# Tuning an antibody Fv against a Sphingomonas helix-turn-helix protein

A glutamine at the tip of a helix, just before a glycine turn, is the landmark of this site on a Sphingomonas HTH cro/C1-type domain-containing protein. All structures here are modeled, so read every effect on binding as a prediction.

Target: MANGQIVYIRRVANDDSAPNRIQELLDAQGMSQADLARVANVSFSALNKVIKGTRGLDQEWMRRLAPHLGVTPAELLPVEDNPLSLSKDEKALLARYRAADRGTKAQLARVTEALTGDTGKTDPKIQAA

Starting Fv: VH: EVQLQQSGAELVKPGASVKLSCTASGFSIYYNYLHWVKQRPEQGLEWIGRILPPLSDTKYDPKFQGKATITADTSSNTAYLQLSSLTSEDTAVYYCARGWTPRYWGQGTTLTVSS VL: DIVLTQSQKFMSTSVGDRVSVTCKASQNIGKYLAWYQQKPGQSPKALIYSASKRFSGVPDRFTGSGSGTDFTLTISNVQSEDLAEYFCQQIKDDVWTFGGGTKLEIK

In silico complex, binder last:
Amino acid sequence: MANGQIVYIRRVANDDSAPNRIQELLDAQGMSQADLARVANVSFSALNKVIKGTRGLDQEWMRRLAPHLGVTPAELLPVEDNPLSLSKDEKALLARYRAADRGTKAQLARVTEALTGDTGKTDPKIQAA
Amino acid sequence: EVQLQQSGAELVKPGASVKLSCTASGFSIYYNYLHWVKQRPEQGLEWIGRILPPLSDTKYDPKFQGKATITADTSSNTAYLQLSSLTSEDTAVYYCARGWTPRYWGQGTTLTVSS
Amino acid sequence: DIVLTQSQKFMSTSVGDRVSVTCKASQNIGKYLAWYQQKPGQSPKALIYSASKRFSGVPDRFTGSGSGTDFTLTISNVQSEDLAEYFCQQIKDDVWTFGGGTKLEIK
Repeated sequence: MANGQIVYIRRVANDDSAPNRIQELLDAQGMSQADLARVANVSFSALNKVIKGTRGLDQEWMRRLAPHLGVTPAELLPVEDNPLSLSKDEKALLARYRAADRGTKAQLARVTEALTGDTGKTDPKIQAA
Repeated sequence: EVQLQQSGAELVKPGASVKLSCTASGFSIYYNYLHWVKQRPEQGLEWIGRILPPLSDTKYDPKFQGKATITADTSSNTAYLQLSSLTSEDTAVYYCARGWTPRYWGQGTTLTVSS
Repeated sequence: DIVLTQSQKFMSTSVGDRVSVTCKASQNIGKYLAWYQQKPGQSPKALIYSASKRFSGVPDRFTGSGSGTDFTLTISNVQSEDLAEYFCQQIKDDVWTFGGGTKLEIK
């Protein structure tokens, strides 16, 4: 850890050894490591080390790289290290919610609780007793 | 599903300006390279330019400097291509596309410039 | 200005054949070349980036090769759905250019 920045060290996953998602995202963009280094204005050698996990992926690296890879900074982390990772369906649902007006958001919250909530939350039989 | 929906066909007169739109669904344009590409029969594909909205980073082919203006409105999730001082040479299909090497393309907008 | 030349405008082949589409750059562009497929009435689709890397979901019968100035897209075991126009594109610098295209006909 350097200068109070958060430094992410690669952690071995159960079925995946990649230290971060940068190479996966480069492949999805059809972008080379050299392209990313150029547009993000970083050294190719330094970027290569970050991608391989021999150099830490800190907050500065994440903020600099993420826009060019079509993701938020947190999405550069392996899925198991990102508690806010969302599936495609989850992202679509959230986008619809965010676009809805305040009344509709309230209705969505009520419907969601009714469909997914604990049906034993307030058992009428227990309360009457 | 990732989709780019482009505005409808345009018929305009020489000298006018036009603004073509490209609305994304299934993703936010905020974090994505967006390109505009011109296609004329017999002359193939021409890259006009690109934008990366978070950095307001635009790049243009020099042939389109002064002709084309690429903008984006993240609140409406829409990218725009404005073409000015239209001539018959601007008659073409215009595509928007997403990705550094653009993988996801809109359906194209036909622009016809005719007296 | 980097010019990409696809010397064959039209090519004809048969289902099951192997065909090669060529692209020549006016100057050394390393491996900064992409290949696109455009079927009749459709938008282009990206096949290959970095000269030889297939995008996910692209059939492995599509193979890109070459570097520098001479590039080839090879289609093995041609299928009827491969009827399309194929374009190369250089992506070396901030100003990108396309080749003129090669229309592949299936007999």

H: and L: mark the antibody's heavy and light chains, each numbered sequentially. Unprefixed residues belong to the target. The site spans the D27–Q29 helix tip, the G30–S32 turn, a helix bearing D35, R38 and V39, and a patch from P67 to T72. Each candidate is built from, and compared with, the best design so far.

## L:Y32→H/L:F55→W

L:Y32 in CDR-L1 rests against D35, and L:F55 in CDR-L2 covers Q29 and G30. Predicted affinity rises, and both mutations are kept.

The tryptophan lies over A28 and G30, while the histidine only grazes S32 and D35. L:D93 gains a backbone hydrogen bond to R38, though L:Y49 loses its bond to D27. A broader ring may suit a turn with so little side-chain bulk, but neither mutation is tested alone.

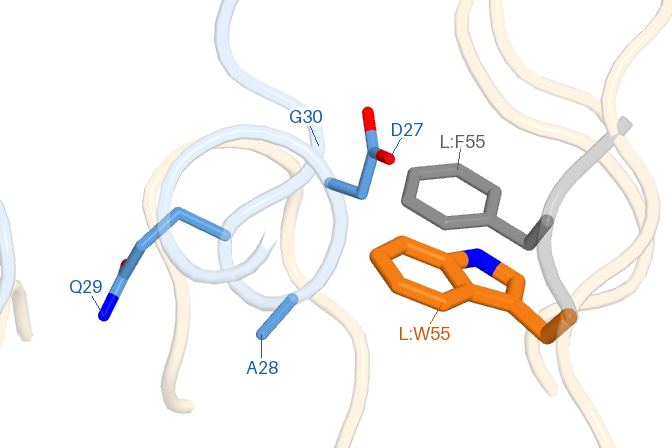
L:F55→W beside D27–G30, with the old side chain gray, the new one orange and target residues blue. Only one of the repeated predictions is pictured each time, with dashes for its possible hydrogen bonds; the discussion ignores those that don't recur across predictions.

## L:H32→F/L:D93→G

L:H32 brushes S32 and D35, and L:D93 in CDR-L3 makes the backbone bond to R38. This pair is expected to reduce affinity.

Phenylalanine sits against S32, and glycine keeps no steady contact. The cost could come from an apolar ring on a polar patch, or from a looser loop with less negative charge near R38.

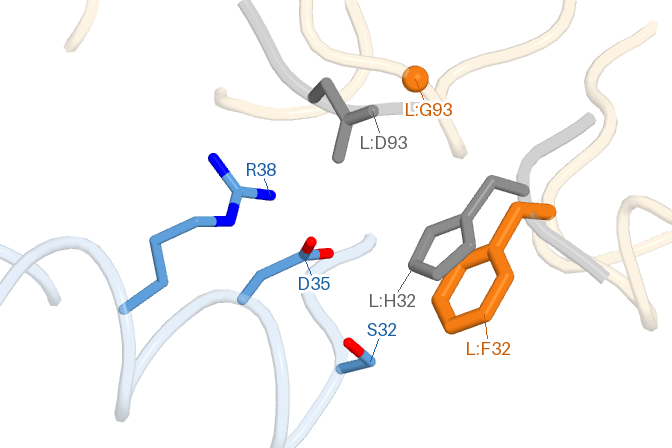
L:H32→F/L:D93→G with S32, D35 and R38.

## H:Y31→M/H:P54→Q

H:Y31 in CDR-H1 touches P67 and shares a backbone hydrogen bond with G70. H:P54 in CDR-H2 has no lasting contact. The changes are expected to enhance affinity, and both carry forward.

Methionine rests on G70 without that bond, while H:Q54 and neighboring H:L55 settle onto P67. L:D93 loses its bond to R38. Replacing the rigid proline may let CDR-H2 fit the target better.

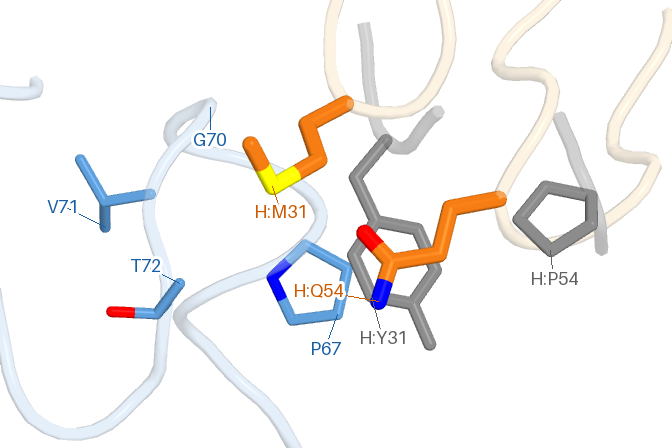
H:Y31→M/H:P54→Q near P67, G70, V71 and T72.

## H:M31→Y/L:D93→S

H:M31 lies on G70, and L:D93 now only skims R38. Predicted affinity falls.

Tyrosine retains the G70 contact, and serine has no steady partner. The contacts explain little, though removing an acid near R38 may weaken electrostatic attraction.

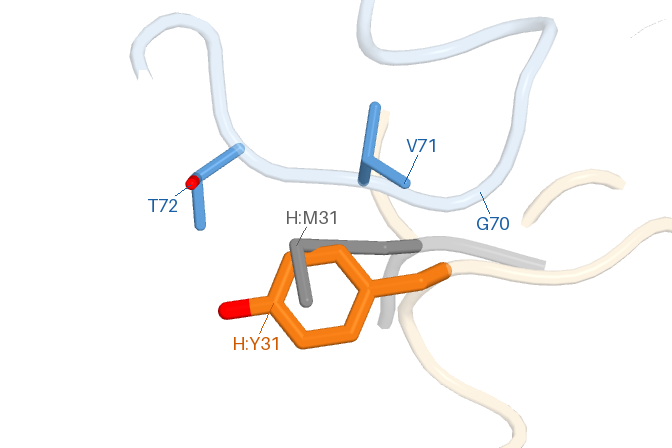
H:M31→Y next to G70, V71 and T72.

## H:L52→P/L:H32→Q

H:L52 in CDR-H2 leans on H68, and in the current model L:H32 hydrogen-bonds to both S32 and D35. The modeled result is lower affinity.

Proline leaves H68, H:L55 leaves P67, and H:Y33 switches its bond to the H68 backbone. Glutamine bonds only to D35. A reshaped CDR-H2 and the missing S32 bond are both plausible causes.

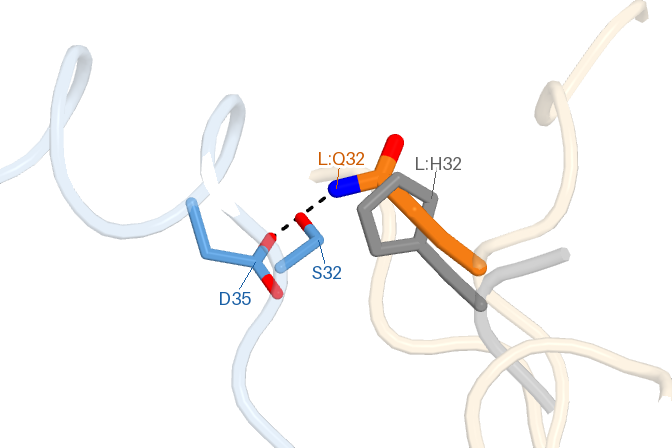
L:H32→Q facing S32 and D35.

## H:T101→N/L:K92→W

H:T101 in CDR-H3 bonds backbone to backbone with Q29, touches G30 and also hydrogen-bonds to the G30 backbone. L:K92 makes a backbone bond to R38. Predicted affinity falls sharply.

Asparagine keeps the Q29 bond but loses the one to G30, and tryptophan hardly reaches R38. Threonine's short hydroxyl arm probably fits the turn better, although the bulky tryptophan could be equally responsible.

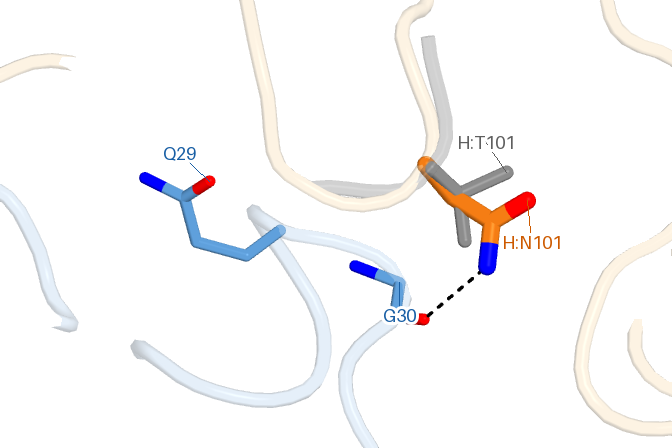
H:T101→N at Q29 and G30.

## H:Q54→D/H:W100→F

H:Q54 contacts P67. H:W100 in CDR-H3 nestles among Q29, M31, D35 and V39, with backbone bonds to Q29 and a hydrogen bond to D35. Together these mutations are expected to reduce affinity.

Phenylalanine preserves the packing and backbone bonds but lacks the indole NH to donate to D35. Aspartate scarcely reaches P67, and its charge may be unwelcome beside that apolar ring.

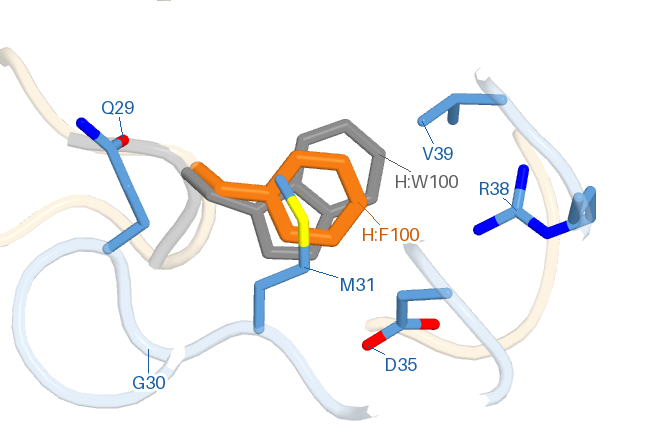
H:W100→F among Q29, G30, M31, D35, R38 and V39.

## H:G99→T/L:W96→Y

H:G99 in CDR-H3 grazes Q29, while L:W96 in CDR-L3 has no steady target contact. Predicted affinity rises, making this the best design so far.

Threonine now presses against Q29, although L:K53 loses a salt bridge with D27. The added side chain may fill a small gap or steady the loop. Tyrosine stays clear of the target, so any contribution from it is likely indirect.

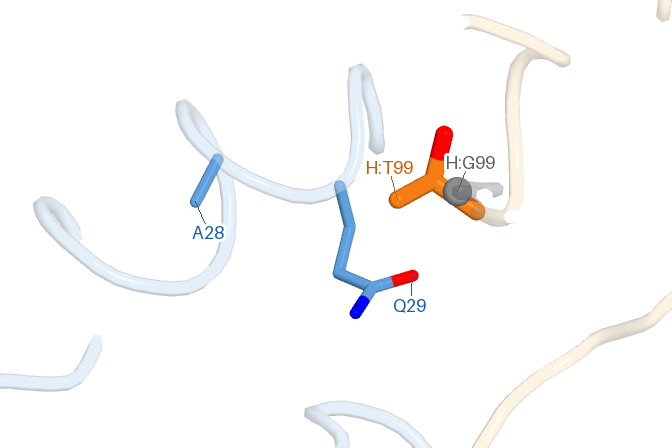
H:G99→T beside A28 and Q29.

## H:T99→S/L:I91→V

H:T99 sits against Q29, and L:I91 in CDR-L3 just brushes G30. Predicted affinity holds about level, so the candidate is not adopted.

Serine still contacts Q29, while valine falls short of G30. Threonine's methyl group appears dispensable.

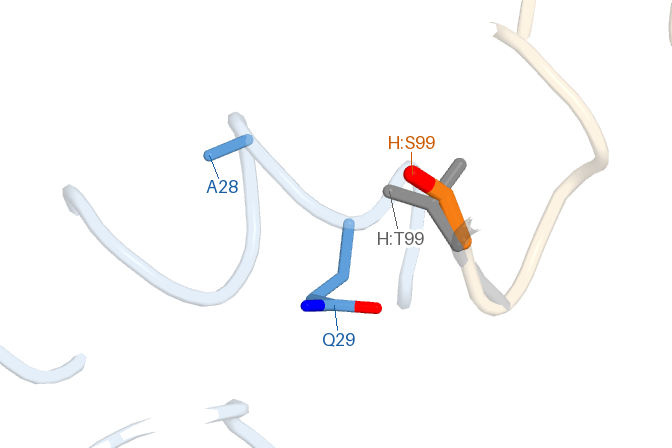
H:T99→S beside A28 and Q29.

## H:Q54→R/H:W100→F

H:Q54 rests on P67, and H:W100 fills its pocket while bonding to Q29 and D35. Little change in affinity is expected, and the best design so far stands.

Phenylalanine again gives up the D35 bond. Arginine, unlike aspartate, stays on P67 and adds a hydrogen bond to the V71 backbone. Either that offsets the loss, or the D35 bond matters little.

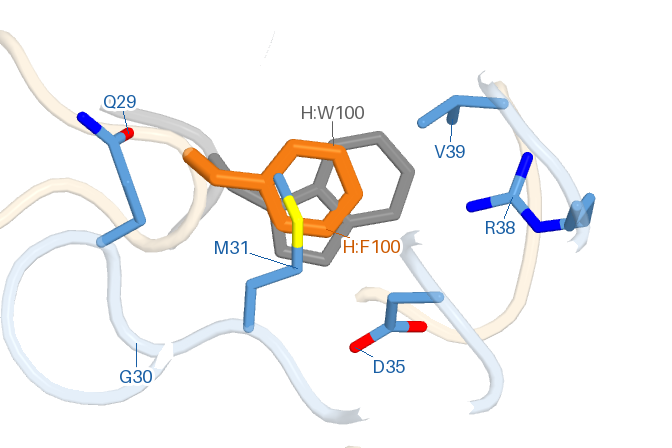
H:W100→F with Q29, G30, M31, D35, R38 and V39.

## H:W100→N/L:D94→E

H:W100 contacts Q29, M31, D35 and V39, and L:D94 in CDR-L3 forms a salt bridge with R38. This candidate is expected to reduce affinity greatly.

No reliable binding mode emerges. Asparagine is probably too small and polar to cover M31 and V39, though the longer glutamate might also misplace the salt bridge.

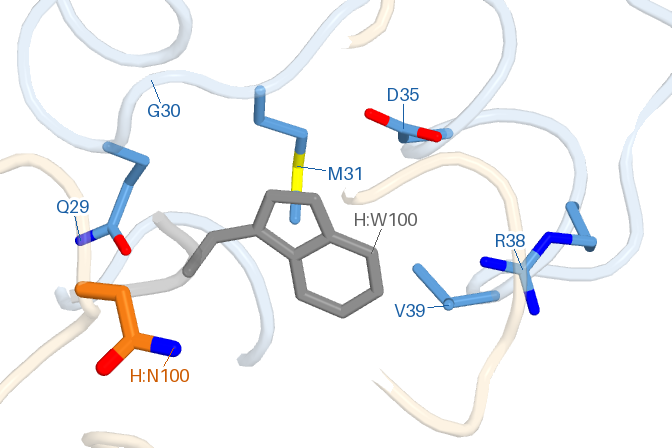
H:W100→N overlaid on the earlier pose, near Q29, M31, D35 and V39.

## H:Y33→T/L:D93→G

H:Y33 in CDR-H1 lies against H68 and hydrogen-bonds to it, while L:D93 again has its backbone bond to R38. Predicted affinity falls steeply.

The model cannot place this Fv with confidence. Threonine presumably lacks the reach to engage H68, but the glycine also appeared in an earlier unfavorable pair and may share the blame.

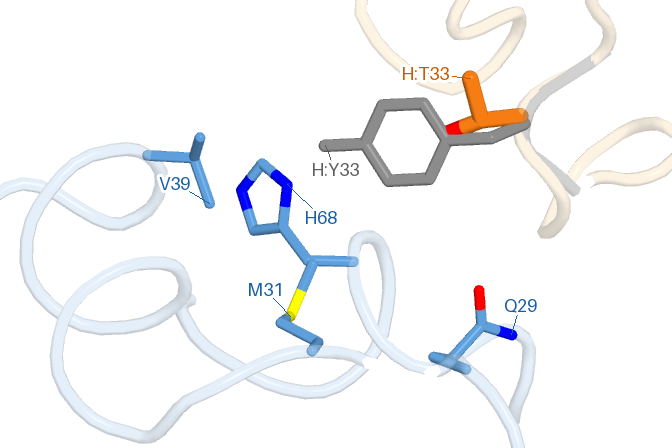
H:Y33→T superimposed on the earlier pose, with Q29, M31, V39 and H68.

## L:Y49→Q/L:W55→L

Framework residue L:Y49 covers D27 and G30, and L:W55 covers A28 and G30. A large drop in affinity is predicted.

The pose is again uncertain. Removing both rings likely takes away the flat surface that cradles the helix tip and turn.

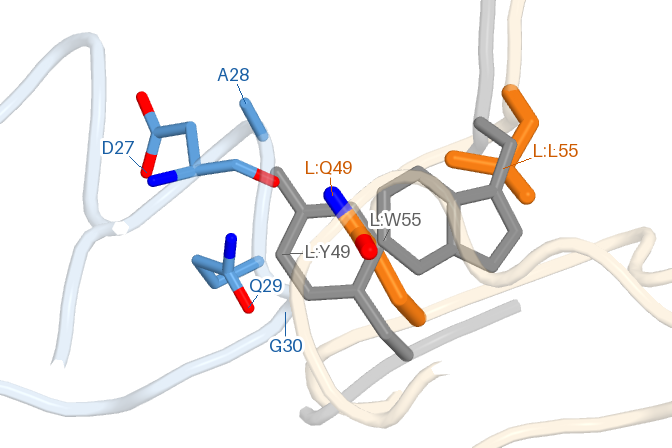
L:Y49→Q/L:W55→L laid onto the earlier pose, beside D27–G30.

## H:T99→L/L:Y49→F

H:T99 touches Q29, and L:Y49 touches D27 and G30. Here predicted affinity falls a long way.

The Fv shifts, leucine finds no steady contact, and phenylalanine retains only G30. H:W100 also loses its backbone-to-backbone bond with Q29. Since serine and threonine both fit at H:99, leucine may be too bulky, though the missing tyrosine hydroxyl could matter too.

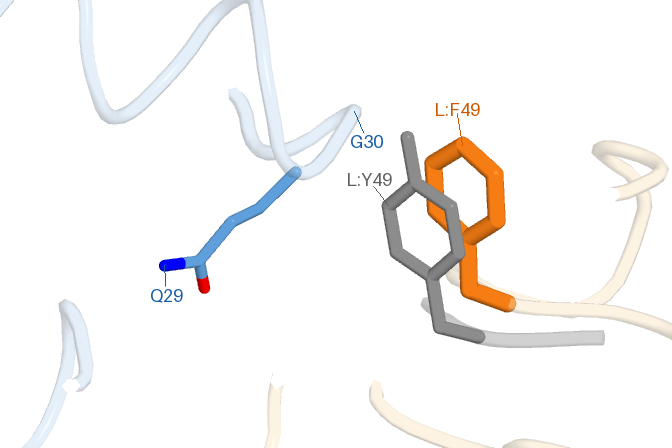
L:Y49→F near Q29 and G30, with the old binder laid onto the new pose.

## H:M31→Y/L:H32→F

H:M31 now contacts G70 and T72, and L:H32 bonds to S32 and D35. The pair is expected to reduce affinity substantially.

Tyrosine keeps both of methionine's contacts, whereas phenylalanine merely skims S32 and D35. The two lost hydrogen bonds are the likelier cause.

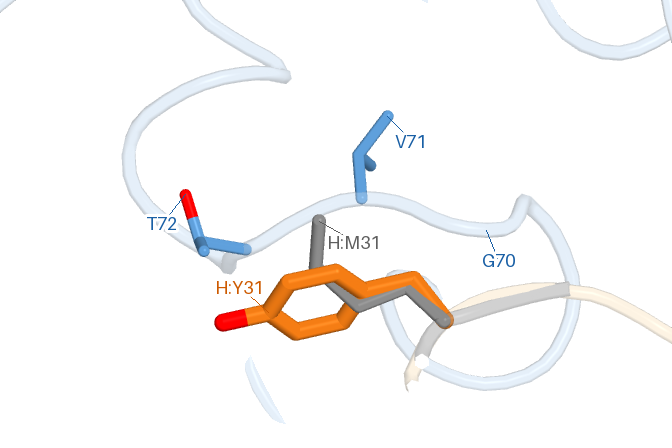
H:M31→Y near G70, V71 and T72, with the old binder laid onto the new pose.

## H:M31→Y/H:Q54→A

H:M31 rests on G70 and T72, and H:Q54 on P67. Predicted affinity is essentially unchanged, and neither mutation is kept.

Tyrosine spreads across P67 and G70–T72 and restores the backbone bond to G70, while alanine hardly touches P67. The effects may cancel. Tyrosine therefore seems tolerable here, which points toward its light-chain partners in the earlier losses.

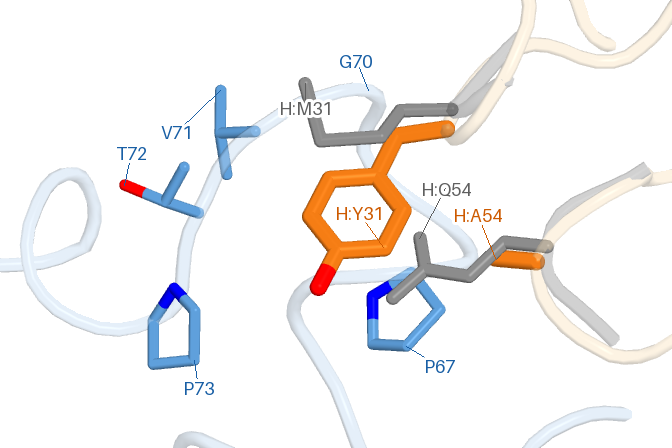
H:M31→Y/H:Q54→A with P67 and G70–P73.

## The resulting design

The best design overall carries H:Y31→M/H:P54→Q/H:G99→T/L:Y32→H/L:F55→W/L:W96→Y. Its modeled interface is confident, and its predicted affinity is far above that of the starting Fv.

Final Fv: VH: EVQLQQSGAELVKPGASVKLSCTASGFSIYMNYLHWVKQRPEQGLEWIGRILPQLSDTKYDPKFQGKATITADTSSNTAYLQLSSLTSEDTAVYYCARTWTPRYWGQGTTLTVSS VL: DIVLTQSQKFMSTSVGDRVSVTCKASQNIGKHLAWYQQKPGQSPKALIYSASKRWSGVPDRFTGSGSGTDFTLTISNVQSEDLAEYFCQQIKDDVYTFGGGTKLEIK

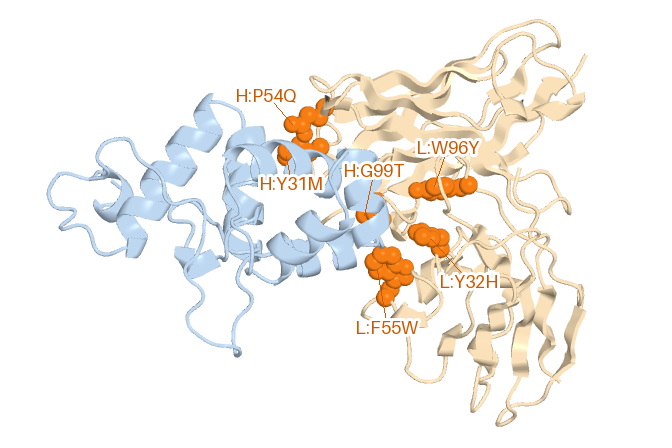
The final complex, with the target pale blue, the binder pale orange and mutated side chains as orange spheres.

## What the predictions favor

Because mutations come in pairs, these preferences are inferences. At the center, the models favor CDR-H3 backbone bonds to Q29, with threonine or serine at H:99, an aromatic ring at H:100 over M31 and V39, and threonine at H:101 bonding to G30.

Around that core, they favor the rings of L:Y49 and L:W55 over the helix tip and turn, L:H32 bridging S32 and D35, and H:Y33 against H68. R38 appears to suit aspartates at L:93 and L:94. The P67–T72 edge is more forgiving, accepting methionine or tyrosine at H:31 and glutamine or arginine at H:54, depending on the accompanying mutation.

The predictions argue against replacing the key aromatics with smaller, nonaromatic residues, adding bulk at H:99 or L:92, and placing phenylalanine at L:32, proline at H:52 or aspartate at H:54.